# Side-chain replacements in a minibinder against ADP-ribosylation/crystallin J1

The target is ADP-ribosylation/crystallin J1.

Target sequence: MNNTTILFRPIGQKELDLIVASSYTAFPPRLAYQPIFYPVLNEAYAVQIARDWNTKDQASSYVDYVTKFRVKKDFLDQYTVQTVGSSQHQEYWIPTEELAEFNANIIGKIEIIAEFRADEEKC

Starting binder sequence: NKILAFLKREFAKFAEYFEKAGSKKSMKAMLKAYSILKEYYEKNPNISLEEFKLYVHKFFFRQ

A model of the two together, with the target as the first chain:
């Protein structure tokens, strides 16, 4: 497998369901009011975002996930890495109309590497 | 007004990026997002800046 970059993305249950429906091959299209698809370069950054969503977002049904996936590096190189605040907060800004092509350059399957539930320890 | 100022700064940042990229669909989505978020503030005028930032963050990231 030639050069790939590992990326991460925090998601809620609704987005996970759509990823599962794609057989773990694609992120779903953005909603009409969402201009950017945000993959991040750092696992810790994705984890931080997923935890923040758990405590503030009833739409997630009290659960958030972190995904991990690989993208062809030569495709990804057309985009500039955006640093947000600190050097460990790195992401790409993929315009919504380019997401379909981005998905076609994902190599392998999208993996679910973490699950966070809001303060609910039933089991 | 801190909340409207914050919203305008976020819009300008992404609008600049989309214009450089030629991303017409992304620009249209951003304009729609701005309208929706402004209306949310108008319906919740006592919302703190911190709470509004979290709402905006979720709005742009989550599906």

All structures and binding effects here are computed predictions, so experiments might show something different.

## Trial 1: F60W

Binder F60, in helix 3, rests against target P35 and Y38 and makes a backbone hydrogen bond to target R30. Carrying F60W, the binder is predicted to bind about as well as the starting design, which remains the template for further replacements. Tryptophan keeps only the P35 contact, and binder F61 also loses its bond to R30. The larger ring apparently adds nothing useful.

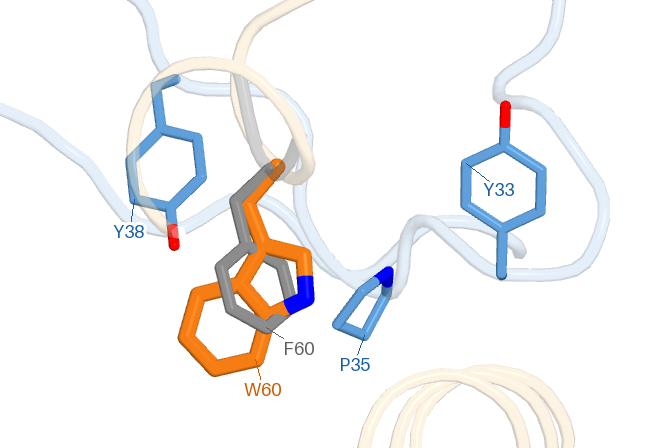
F60W beside target Y33, P35 and Y38, with the old side chain gray, the new one orange and target residues blue. Throughout, dashed lines are the polar contacts of just the one model drawn; the description keeps to bonds found in a majority of the models.

## Trial 2: F61A

Binder F61, in helix 3, lies against target Y38 and W53, its backbone hydrogen-bonded to R9 and R30. Benchmarked against the template, F61A ranks lower for predicted binding and is dropped. The variant cannot be placed reliably, but a methyl group probably leaves those target aromatics poorly covered.

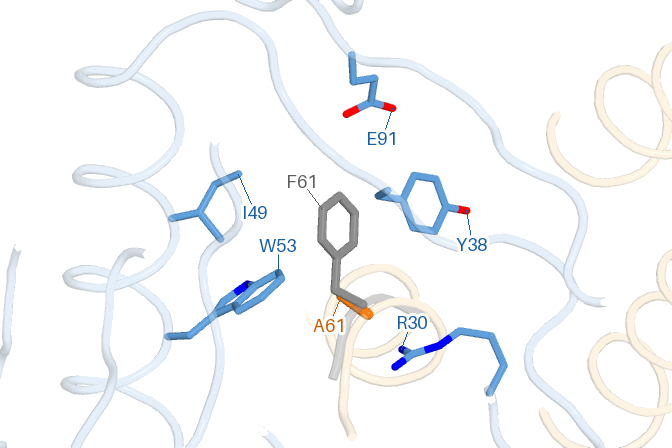
F61A among target R30, Y38, I49, W53 and E91.

## Trial 3: F60Y

F60Y adds a hydroxyl to the binder ring that touches target P35 and Y38. Predicted affinity is essentially unaltered, so the template stands. Tyrosine retains only Y38, and the backbone bonds from binder positions 60 and 61 to target R30 disappear. The exact aromatic contacts at position 60 seem to matter little.

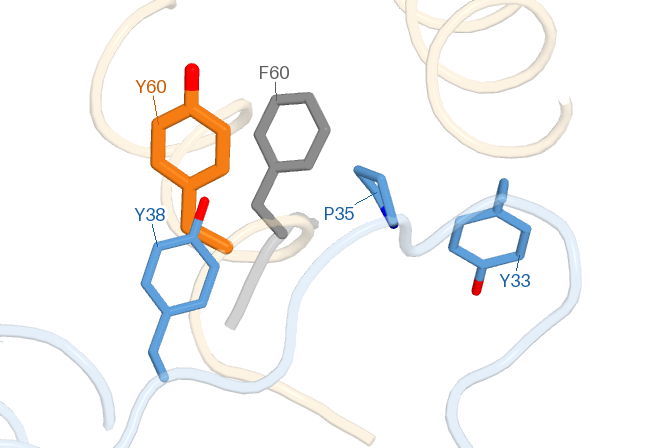
F60Y near target Y33, P35 and Y38.

## Trial 4: K13Y

Binder K13, in helix 1, leans on target W93. K13Y makes predicted binding weaker, and lysine stays. No dependable pose emerges to explain this, though a rigid ring may fit beside W93 less easily than a flexible chain.

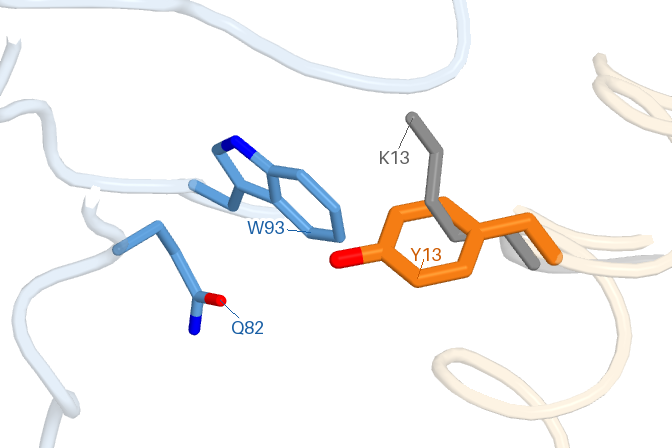
K13Y with target Q82 and W93.

## Trial 5: A33V

Binder A33, in helix 2, sits against target Y33. A33V seems to diminish predicted affinity sharply and is set aside. The variant's placement is uncertain. Valine branches close to the backbone, so it may crowd a closely fitted surface, and it also favors helices less than alanine does.

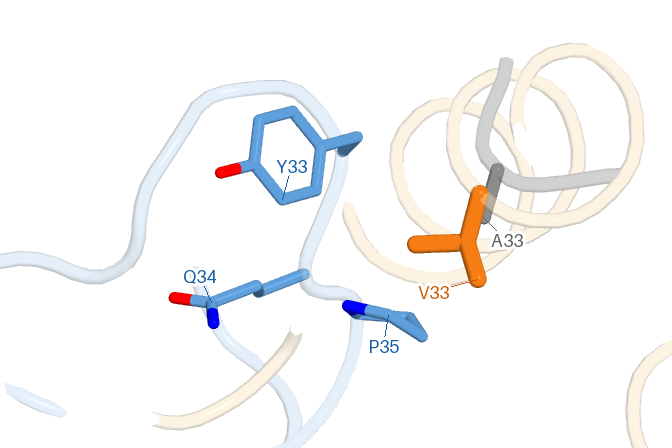
A33V laid onto the template's pose, beside target Y33, Q34 and P35.

## Trial 6: F60V

F60V removes the binder ring that meets target P35 and Y38. With valine, the modelled interaction roughly matches that of the template, which is retained. V60 only grazes target Q34, and binder positions 60 and 61 lose their backbone bonds to target R30. An aromatic ring therefore looks dispensable here.

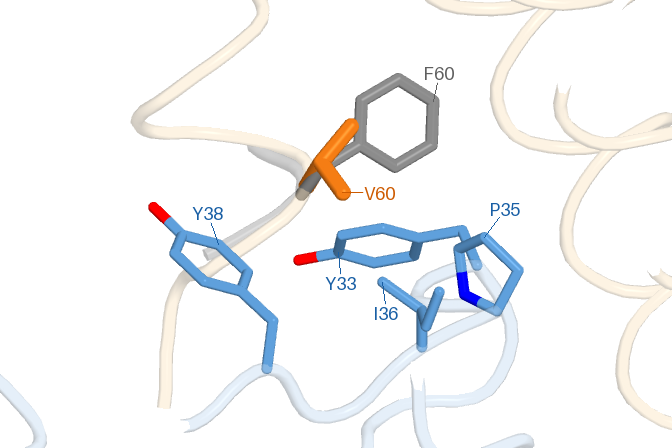
F60V near target Y33, P35, I36 and Y38.

## Trial 7: A29F

Binder A29, in helix 2, nestles against target Y33 and P35. Compared with the template, A29F ranks far lower for predicted binding, so alanine stays. There is no trustworthy pose to inspect, but a phenyl ring plausibly needs more room than exists between this helix and the target loop.

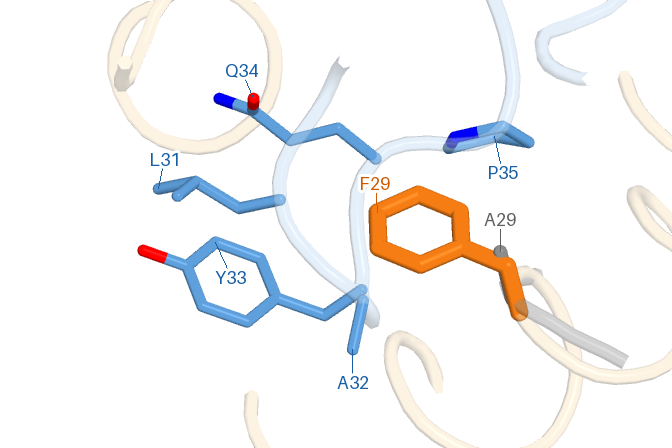
A29F overlaid on the template's pose, with target L31 through P35.

## Trial 8: S26N

Binder S26, early in helix 2, touches target P35 and hydrogen-bonds to E97 and the backbones of P35 and T96. Predicted affinity is compromised with S26N, and serine is kept. The new contacts are uncertain, although the longer amide probably cannot reproduce the short reach and bonding geometry of the hydroxyl.

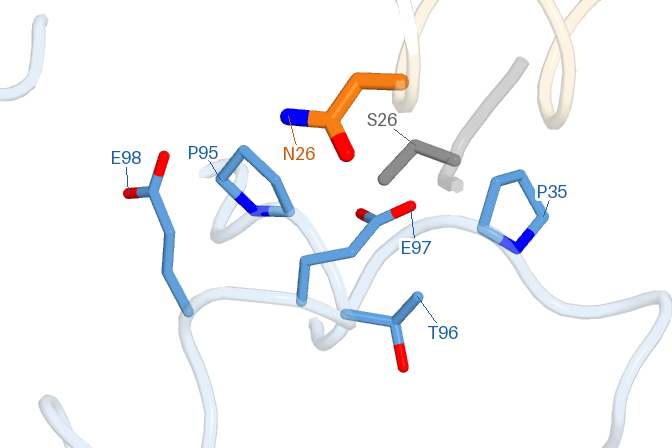
S26N amid target P35 and P95 through E98.

## Trial 9: Y17T

Binder Y17, in helix 1, lies against target W93 and hydrogen-bonds to its backbone. Y17T makes predicted binding much weaker and is not carried forward. No reliable arrangement is found for the complex. Threonine has a hydroxyl too, but likely can neither reach the same partner nor replace the ring's surface.

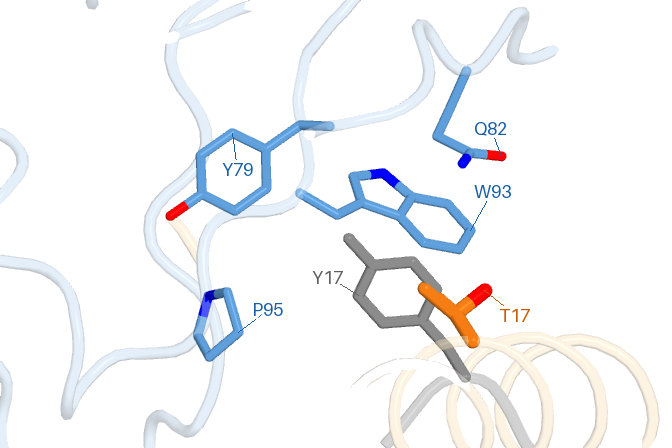
Y17T with target Y79, Q82, W93 and P95.

## Trial 10: A21R

Binder A21, in helix 1, has no consistent contact with the target. A21R seems to enhance predicted affinity, and the variant becomes the template. Arginine hydrogen-bonds to target Q78, lies along Y79 and forms a salt bridge with E98, while binder F60 loses its backbone bond to target R30. The gain probably comes from a long, positive side chain reaching a patch that alanine leaves unused.

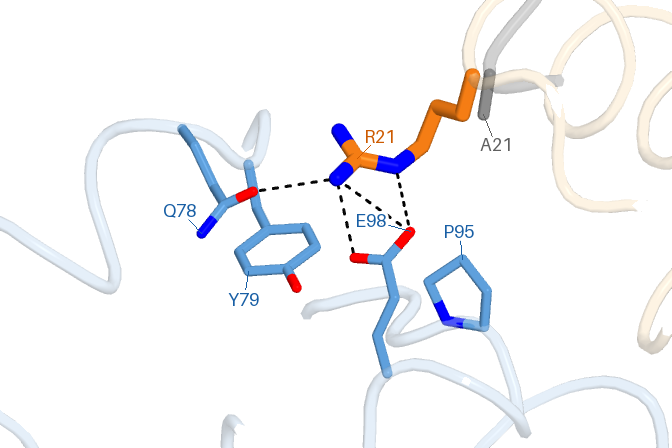
A21R beside target Q78, Y79, P95 and E98.

## Trial 11: F61R

Binder F61 contacts target Y38 and W53 through its ring, and R9 and R30 through its backbone. Carrying F61R, the binder forms a far stronger predicted interaction, so R61 joins R21 in the template. Arginine preserves those contacts and adds a salt bridge to target E91, though binder Q63 leaves target P28. Unlike alanine, it seems large enough to stand in for the ring while also pairing with the nearby acid.

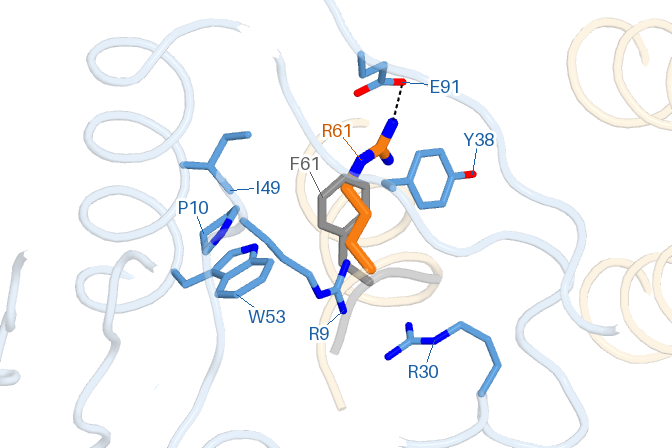
F61R among target R9, R30, Y38, W53 and E91.

## Trial 12: K32I

Binder K32, in helix 2, runs alongside target Y33. Benchmarked against the template, K32I ranks lower for computed binding and is discarded. Isoleucine still touches Y33, so the contacts do not explain the loss.

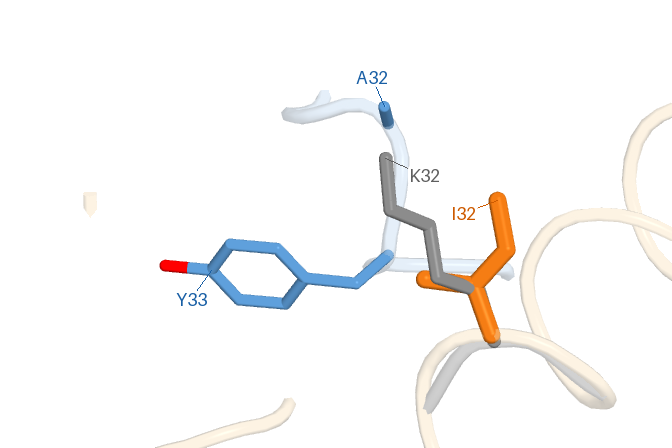
K32I next to target A32 and Y33.

## Trial 13: R62W

Binder R62, in the tail after helix 3, forms a salt bridge with target D64, touches W53 and Y62, and bonds through its backbone to Q34. Predicted affinity is severely compromised with R62W, so arginine stays. Tryptophan instead meets target N54 and hydrogen-bonds to S60. Binder H57 gains packing against target W53, but binder R61 loses target R9 and W53, and binder L54 loses target K56. Losing the charge pair and unsettling the neighbors probably both contribute.

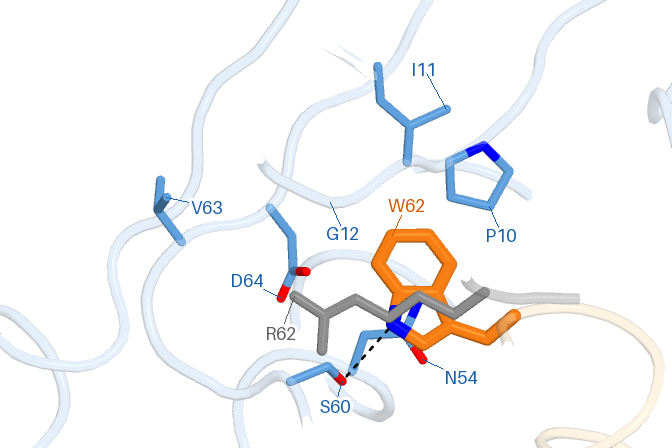
R62W with target G12, N54, S60 and D64.

## Trial 14: Y17W

In the current template, binder Y17 touches target W93 and P95 and still bonds to the W93 backbone. Y17W makes modelled binding much weaker, and tyrosine is retained. Tryptophan contacts target I36, W93 and P95 but lacks the hydrogen bond. Binder K13, R21 and S23 also lose their respective contacts with target W93, Q78 and P95. Together with Y17T, this suggests that the site needs both a ring and a well-placed hydroxyl.

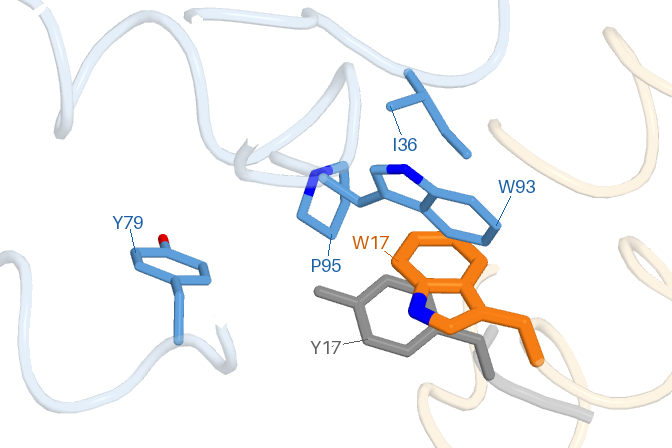
Y17W among target I36, Y79, W93 and P95.

## Trial 15: F60L

Binder F60 now rests on target P35 and Y38 without its original backbone bond. F60L seems to enhance predicted affinity and enters the template. Leucine only brushes target Y33, Q34, P35, I36 and Y38, which does not readily explain the gain. Its shape may fit better, but tryptophan, tyrosine and valine were tested before R21 and R61 were present, so the comparison is indirect.

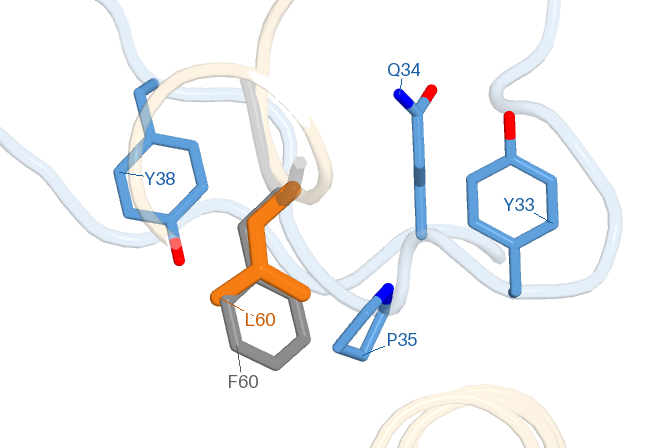
F60L near target Y33, Q34, P35 and Y38.

## Trial 16: A33R

Binder A33 presents just a methyl group to target Y33. Carrying A33R, the binder forms a far weaker predicted interaction than the template, which stays unchanged. Arginine bonds to the backbone of target Y33 and touches Q34 and P35. Binder R21, M30 and R62 gain contacts with target P95, I36 and R30, respectively, while binder K25, I36 and H57 lose packing against target T96, Y33 and I49. As with valine, extra bulk probably disturbs a close fit.

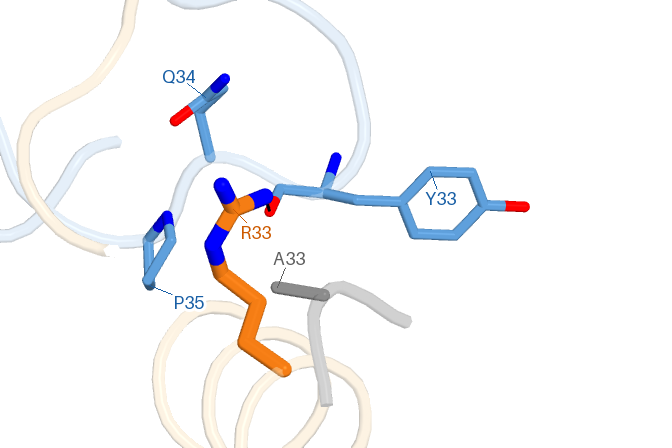
A33R beside target Y33, Q34 and P35.

## Trial 17: K13R

Binder K13 now only skims target W93. Set against the template, K13R ranks about equally for predicted binding, so lysine remains. Arginine makes the same faint contact. Unlike tyrosine, it preserves a flexible, positive side chain, which may be why it is tolerated.

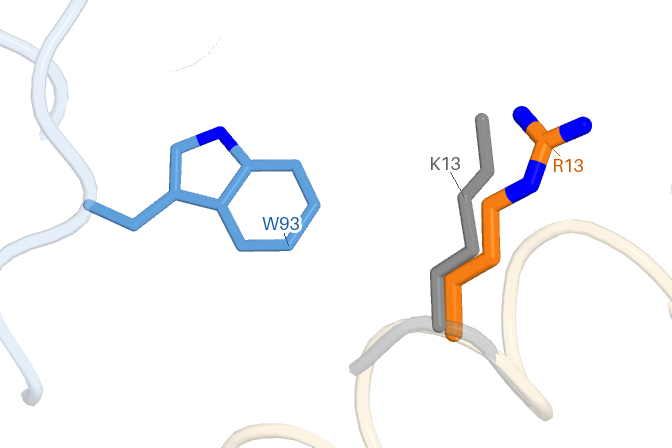
K13R next to target W93.

## The final design

The best design combines A21R, F60L and F61R, and its predicted binding ranks far above that of the start, with a confidently modelled interface.

Final binder sequence: NKILAFLKREFAKFAEYFEKRGSKKSMKAMLKAYSILKEYYEKNPNISLEEFKLYVHKFLRRQ

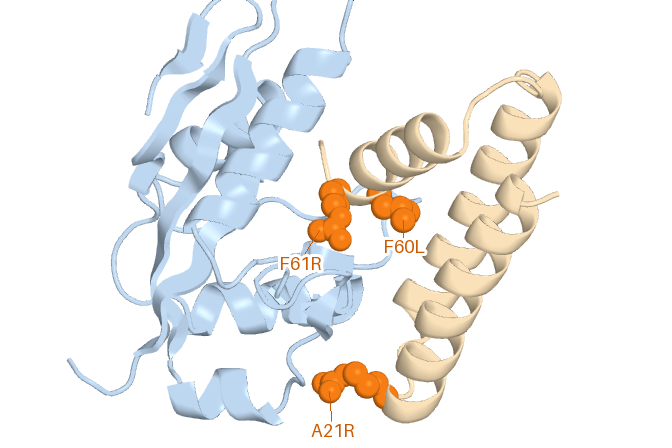
The final complex, with the target pale blue, the binder pale orange and the side chains of R21, L60 and R61 as orange spheres.

## What this target wants from a binder

Against the target loop around Y33 and P35, the predictions favor small side chains on binder helix 2: alanine at 29 and 33, and a hydrogen-bonding serine at 26. Added bulk is best avoided here, even when it makes new contacts. At binder position 32, lysine is preferred to isoleucine.

Around target W93, they favor binder Y17, whose ring and hydroxyl neither threonine nor tryptophan replaces, and lysine or arginine over tyrosine at binder position 13. Binder F14 and F18 supply neighboring hydrophobic contacts, though neither is varied here.

Near the target's acids, they favor arginine: binder R21 with target E98, R61 with E91, and R62 with D64. Each also lies against a target aromatic, suggesting that length matters along with charge. Alanine at 61 and tryptophan at 62 are best avoided. Binder position 60 is more forgiving and needs no ring, with leucine the choice the predictions favor.